Scientist: The target is the BFD-like [2Fe-2S]-binding domain-containing protein from Wolinella succinogenes, or possibly one domain of it: MFDPHHRVLDRIVCECGGKTTREAIVIFQNTSLPFRKAKKLVTGCDRVCCRKALEKLFDMSFYGEFDLDEIERLLG

The starting binder is a nanobody: QVQLQESGGGLVQAGGSLRLSCAASERTFSIPAMGWFRQGPGKEREFAAAINWRSGRTYYADSVKGRFTISRDNDKNTVYLQMNSLKPDDTAVYYCAALRIWVVGSWNIEELYDYWGQGTQVTVSS

The predicted pose of the binder on its target:
């Protein structure tokens, strides 16, 4: 079940871009780019930081089915 | 920043019809879904109807199903709510809302709607 108040939604997903998890979901749901390019819209850089969490979030965003606890675990 | 403006509210006799409109202020903002919530006197705000912008799929509260029809005009960034067979119990302030994050099965979860209009009053007299 998606919890709109889950603390991870307001957490910065990668220091590189300064985007929250919530903002990343919005970006991913508003692009048709493949993950590699869509990730750069969130991070603004080519770093591999947070890749595992972002790749999972991208897949979740595509299907509209979220496990925010898993994203929180992947972000550490 | 998205601003939503409702219109079309008013006073109508039971059995009558009204059509509400909600225009979004910015065409470049992507809105996965838009919907209508309503708040009757002394009641909590409740879901009425929503439409997925891309697919056109519609969702209704049981209390309005068959009487209300939600539709969209992509060119005008506008959502409509056609309300037929109105009852006094439909009296409420009707709020247009826009969903920023699309979640399967959660179209009626108020907390997922980040943008809200000011509301338009609908009064149904007996």
């Amino acid at each position: 079940m998606f919890d709109p108040h889950h603390r991870v939604l307001d957490r910065i997903v990668c220091e590189c871009g300064g985007k929250t998890t919530r903002e990343a979901i919005v970006i991913f749901q508003n692009t048709s780019l493949p993950f590699r390019k869509a990730k750069k819209l969130v991070t603004g850089c080519d770093r591999v930081c947070c890749r595992k969490a972002l790749e999972k979030l991208f897949d979740m965003s595509f299907y509209g089915e979220f496990d925010l606890d898993e994203i929180e675990r992947l972000l550490g | 920043q998205v601003q939503l403006q409702e219109s079309g509210g008013g006073l109508v006799q039971a059995g009558g019809s009204l059509r509400l409109s909600c225009a979004a202020s910015e065409r470049t903002f992507s809105i996965p879904a838009m919907g209508w919530f309503r708040q009757g006197p002394g009641k909590e705000r409740e879901f009425a109807a929503a439409i997925n912008w891309r697919s056109g799929r519609t969702y209704y509260a049981d209390s309005v199903k068959g009487r209300f029809t939600i539709s969209r005009d992509n060119d005008k960034n506008t959502v409509y709510l056609q309300m037929n067979s109105l009852k006094p119990d439909d009296t409420a302030v009707y709020y247009c809302a826009a969903l920023r994050i699309w979640v399967v099965g959660s179209w009626n979860i108020e907390e997922l709607y980040d943008y809200w209009g000011q509301g338009t009053q609908v009064t149904v007299s007996s």

What does the site look like?

Colleague: It includes the target's helical R22, I25, V26, F28, Q29, N30 and Y63, and its loop residues M1, F2, P4, T31, G64, E65 and F66. The nanobody, numbered sequentially along its chain, meets it mostly through CDR3. All structures here are computed, and each mutation's effect is inferred from the modelled interface rather than measured.

Scientist: The binder's V103, in CDR3, packs against the target's F2 and F66. Is V103->Q bad news for binding?

Colleague: Yes, predicted binding suffers badly, and the model finds no convincing pose. A polar amide probably suits those aromatic rings poorly.

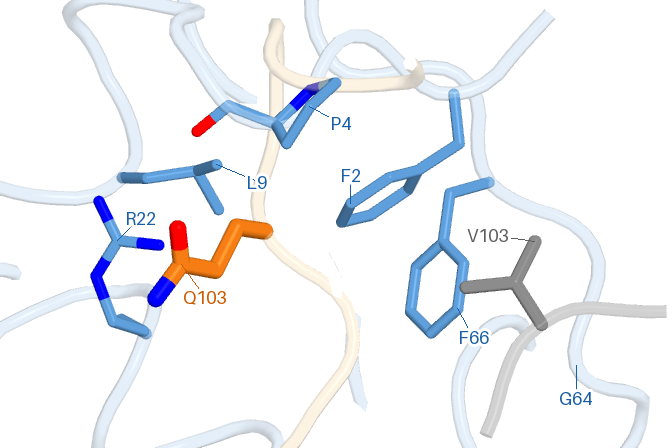
V103->Q overlaid on the earlier pose near target F2 and F66, with the old side chain gray, the new one orange and target residues blue. The close-ups each come from a single predicted structure, whose polar contacts are dashed; only those that persist from model to model count as bonds in the text.

Scientist: Binder I101 rests on the target's I25, V26 and F66, and L112 on its F2 and P4. Evaluate I101->L with L112->T.

Colleague: Predicted affinity falls sharply, with no reliable placement. Leucine branches differently and threonine is smaller and more polar, so either could loosen the hydrophobic packing.

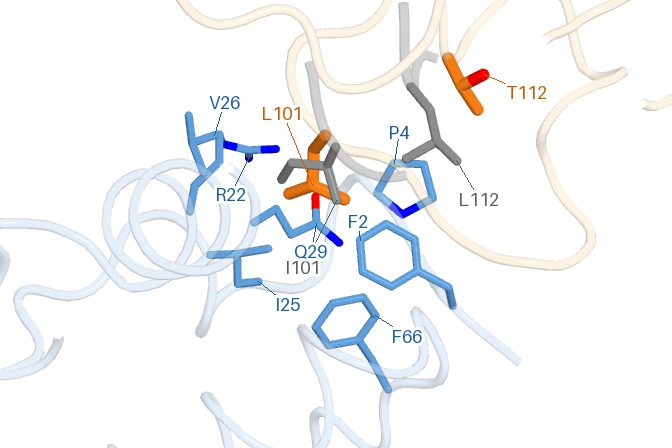
I101->L and L112->T with target F2, P4, I25, V26 and F66.

Scientist: Binder V104 packs on target G64 and E65, with a backbone-to-backbone hydrogen bond to G64. Does V104->P, together with V103->T and L112->Y beside target F2, sacrifice binding strength?

Colleague: Yes, much of it in the prediction, and the complex becomes uncertain. Proline has no backbone NH and could disrupt the G64 pairing, though the other mutations may share the blame.

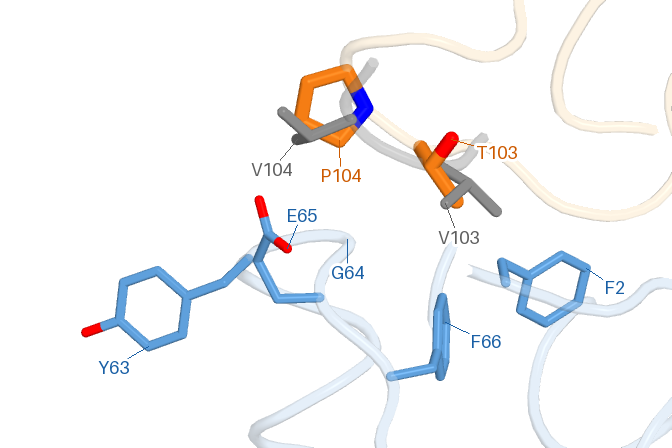
V103->T and V104->P with target F2, G64, E65 and F66.

Scientist: At those same contacts with target F2, F66 and G64, is V103->G with V104->N bad news?

Colleague: Yes, modelled binding is far worse, with no trustworthy pose. Glycine leaves no side chain for the aromatic rings, a plausible cause, although this variant cannot separate the mutations.

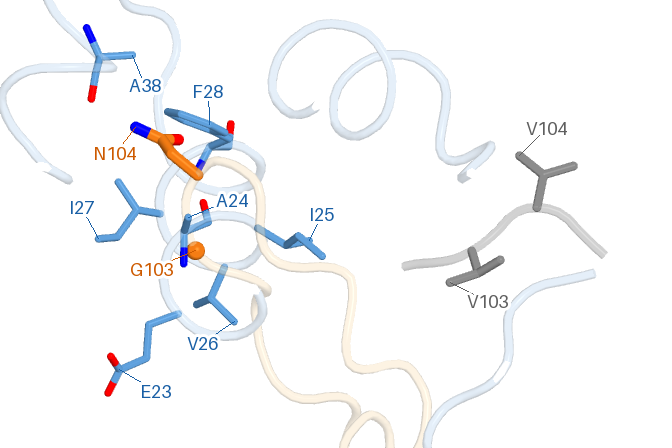
V103->G and V104->N overlaid on the earlier pose, with target I25, V26 and F28.

Scientist: Binder W102 lies against target G64, and its backbone hydrogen-bonds to Q29. Evaluate W102->I with I101->L and V103->F, the neighbors that share target F66.

Colleague: Expected affinity drops steeply, and the binder has no dependable position. All three residues stay hydrophobic, so shape probably matters here too. The start remains the running best.

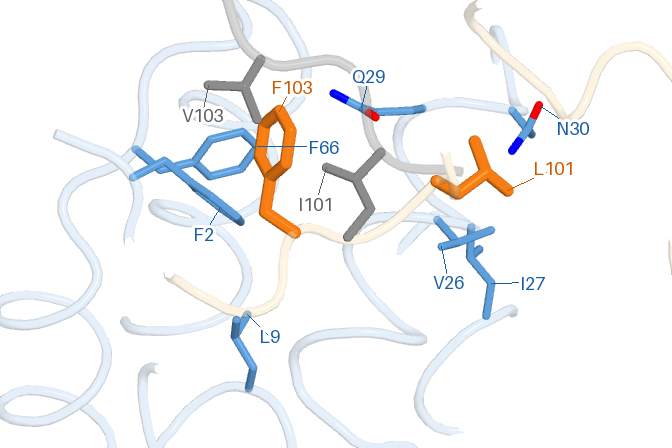
I101->L and V103->F overlaid on the earlier pose near target F2, V26, Q29 and F66.

Scientist: In CDR1, binder S30 packs on and hydrogen-bonds to target N30, while R100 in CDR3 leans on V26. Do S30->I and R100->M sacrifice strength?

Colleague: No, predicted strength is about preserved, and the running best stays. I30 bonds to target N30 through its backbone, and M100 only grazes V26 and Q29. Binder F29 picks up V26, while I101 trades V26 for F2. These shifts may roughly cancel.

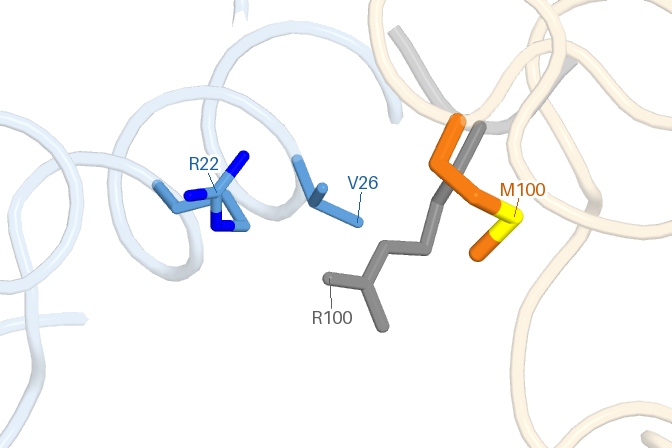
R100->M with target R22 and V26.

Scientist: Binder V104 sits against target G64 and E65, and I109 in CDR3 has no lasting contact. Is V104->N with I109->R bad news?

Colleague: No, good news: predicted binding rises, making this the running best. N104 keeps the backbone pairing with G64 and hydrogen-bonds to E65. R109 packs on target M1 and bonds to the F2 backbone. Binder R54 gains a bond to the Q29 backbone, while S30 loses its bond to target N30. The added reach to the target's N-terminus may help, but neither mutation is isolated.

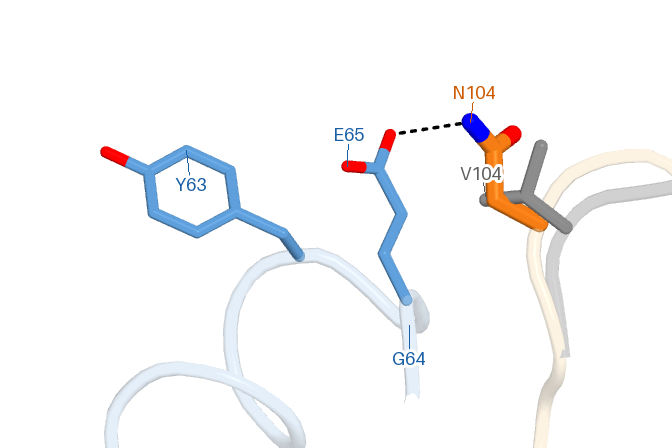
V104->N with target Y63, G64 and E65.

Scientist: Binder P32, in CDR1, just brushes target Q29, and V103 still meets F2 and F66. Evaluate P32->L with V103->F.

Colleague: Computed affinity decreases greatly, leaving no credible pose. Phenylalanine may crowd the target's rings, though leucine could also be too large at 32.

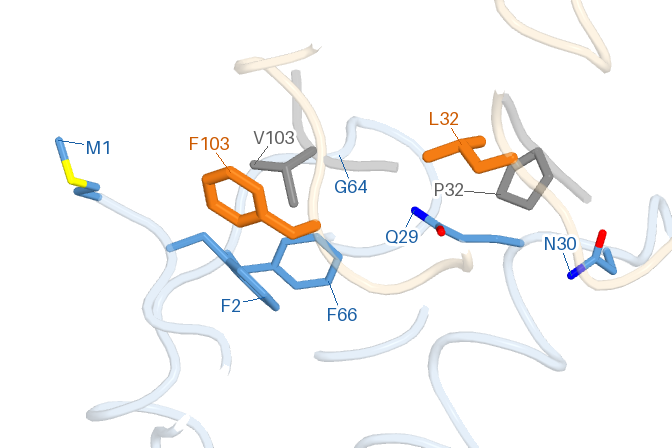
P32->L and V103->F overlaid on the earlier pose near target F2, Q29, N30 and F66.

Scientist: Binder S30 touches target N30, R100 touches V26, and I101 now touches F2, I25, V26 and F66. Do S30->D, R100->K and I101->L sacrifice strength?

Colleague: Yes, predicted strength goes down. D30 still packs on target N30, but K100 hardly reaches V26, and L101 keeps F2 and I25 while losing V26 and F66. That thinner hydrophobic packing is a likely contributor.

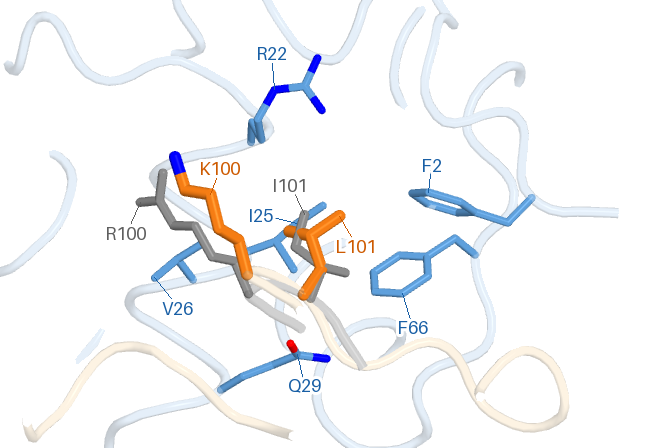
R100->K and I101->L with target F2, I25, V26 and F66.

Scientist: Binder R109 holds target M1 and the F2 backbone. Is R109->P bad news alongside S30->Y, by target N30, and I101->L, in the hydrophobic patch?

Colleague: Yes, expected binding suffers heavily, and the model cannot place the binder with confidence. Proline cannot supply arginine's hydrogen bond, and leucine at 101 is again a suspect.

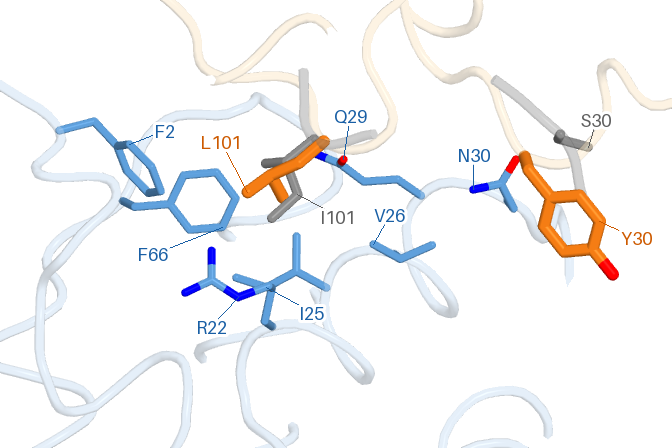
S30->Y and I101->L with target F2, I25, N30 and F66.

Scientist: Evaluate R100->L and I101->S, where the binder covers target V26 and, through I101, also F2, I25 and F66.

Colleague: Predicted affinity plunges, and no clear pose emerges. A small, polar serine probably leaves that patch poorly covered, though leucine's part is unresolved.

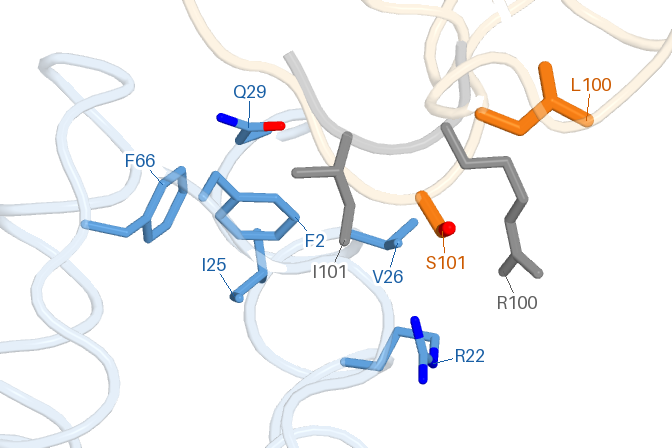
R100->L and I101->S overlaid on the earlier pose near target F2, I25, V26 and F66.

Scientist: Binder S106, in CDR3, makes no consistent contact. Does S106->Q sacrifice strength?

Colleague: No, modelled strength improves, and this becomes the running best. Q106 packs on target M1 and hydrogen-bonds to the F2 backbone. The longer side chain apparently spans a gap that serine cannot.

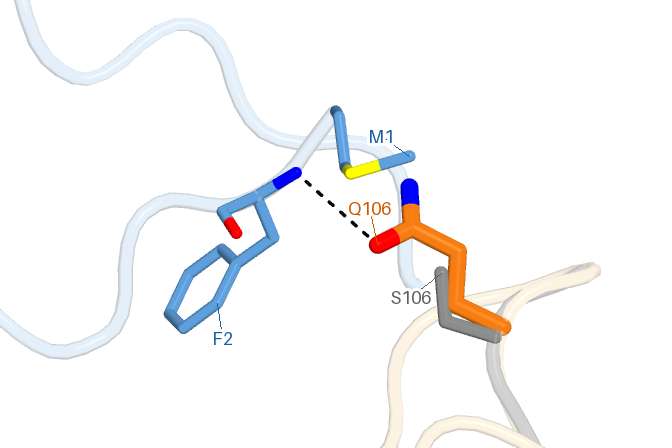
S106->Q with target M1 and F2.

Scientist: Binder N104 pairs with the target's G64 backbone and hydrogen-bonds to E65. Is N104->D bad news?

Colleague: No, the prediction is neutral, so N104 stays. Aspartate gives up the E65 bond and brings like charges together, yet keeps the packing and backbone pairing with G64. That suggests G64 matters more than the E65 bond.

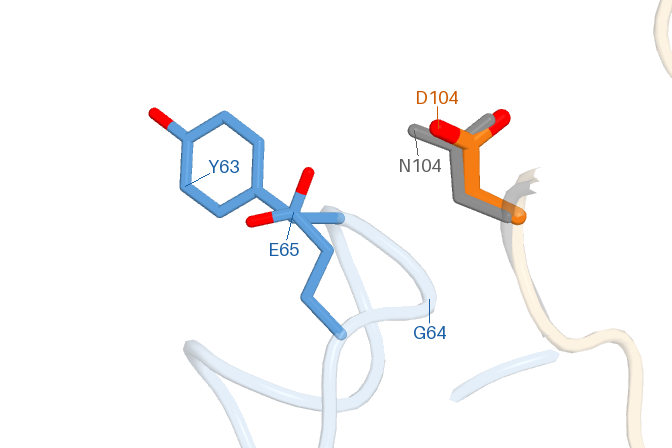
N104->D with target Y63, G64 and E65.

Scientist: Evaluate W102->H, where the binder's tryptophan packs on target G64 and its backbone bonds to Q29.

Colleague: Computed affinity decreases. The Q29 bond survives, but the G64 packing goes, as does binder S30's contact with target N30. The smaller ring probably covers too little surface.

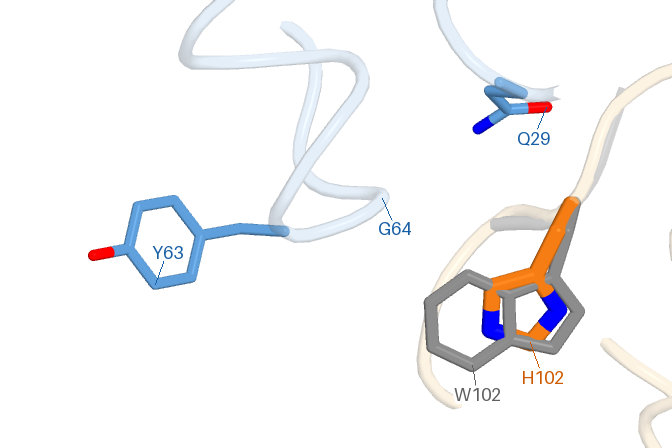
W102->H with target Q29, Y63 and G64.

Scientist: Binder I101 currently sits among target F2, I25 and F66. Does I101->A sacrifice strength?

Colleague: Yes, the predicted loss is large, and the pose is no longer reliable. This isolates position 101, and suggests a methyl group cannot fill the space isoleucine occupies.

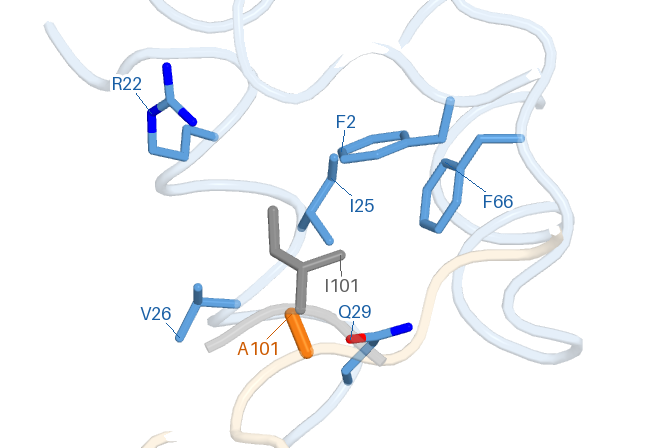
I101->A with target F2, I25 and F66.

Scientist: Binder S30 packs on target N30, I31 skims it, and R100 now lies near the target's positive R22. Are S30->N, I31->V and R100->L bad news?

Colleague: No, predicted binding rises, and all three enter the running best. Binder N30 and V31 only brush target N30, and L100 lightly meets V26 and Q29. Relief of charge repulsion could contribute, but methionine at 100 brought no gain in its earlier pairing, so the cause is unsettled.

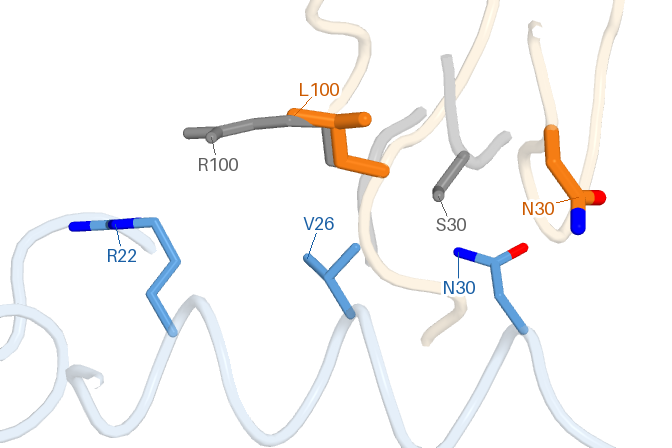
S30->N and R100->L with target R22, V26 and N30.

Scientist: In CDR2, binder R54 packs on target Q29 and hydrogen-bonds to the Q29 and T31 backbone. Evaluate R54->K.

Colleague: There is no discernible effect on predicted affinity, and R54 stays. Lysine loses the packing but keeps the bonds, so either positive donor seems adequate.

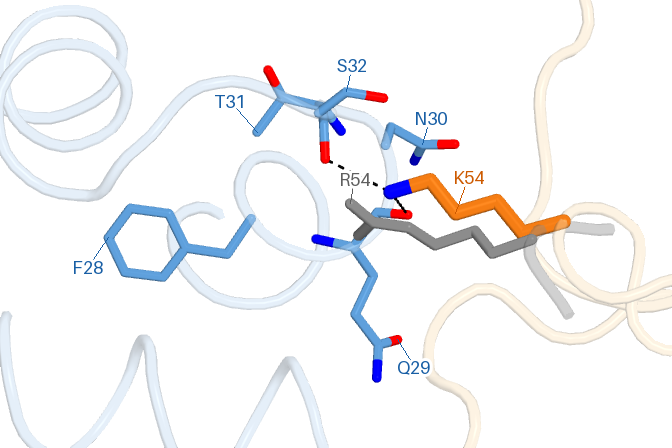
R54->K with target Q29, N30 and T31.

Scientist: Binder P32 makes glancing contact with target Q29 and N30. Does P32->V sacrifice strength?

Colleague: No, expected strength improves, and the mutation is kept. V32 touches those residues just as lightly, but binder N30 now packs on target V26. Replacing proline may let CDR1 settle closer, a freedom that does not rescue the earlier variant pairing L32 with F103.

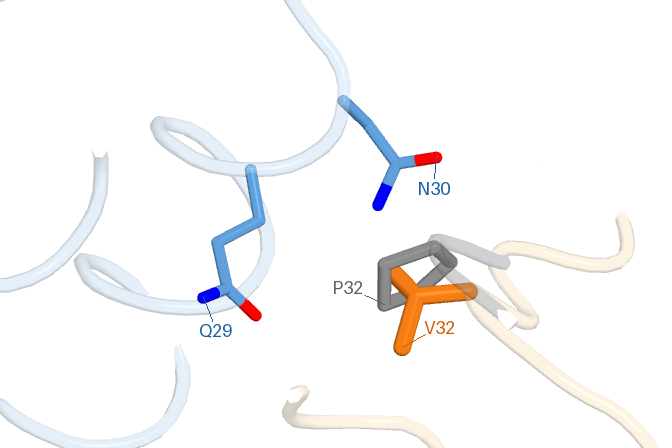
P32->V with target Q29 and N30.

Scientist: Which design is best overall?

Colleague: That last variant, with a confidently modelled interface and far better predicted binding than the start. It carries S30->N, I31->V, P32->V, R100->L, V104->N, S106->Q and I109->R.

Its sequence is: QVQLQESGGGLVQAGGSLRLSCAASERTFNVVAMGWFRQGPGKEREFAAAINWRSGRTYYADSVKGRFTISRDNDKNTVYLQMNSLKPDDTAVYYCAALLIWVNGQWNREELYDYWGQGTQVTVSS

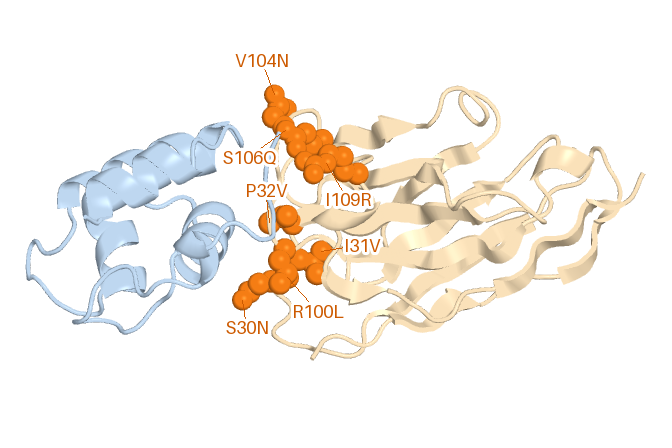
The final complex, with the target pale blue, the binder pale orange and side chains differing from the start as orange spheres.

Scientist: So what does this target want from a binder?

Colleague: The predictions favor branched hydrophobic side chains on the target's F2, I25 and F66, specifically binder I101 and V103, with L112 on P4. They prefer tryptophan to histidine at 102, whose backbone bonds to target Q29, and retain the backbone pairing of 104 with G64, where asparagine or aspartate serves.

Around that core, they favor long hydrogen-bond donors: Q106 and R109 toward target M1 and the F2 backbone, and arginine or lysine at 54 toward the Q29 backbone. Valine beats proline at 32, while N30, V31 and L100 are supported only as a group.

They argue against shrinking 101 or putting glutamine at 103. Every variant that alters either position fares worse, even with hydrophobic replacements, although most carry other mutations too.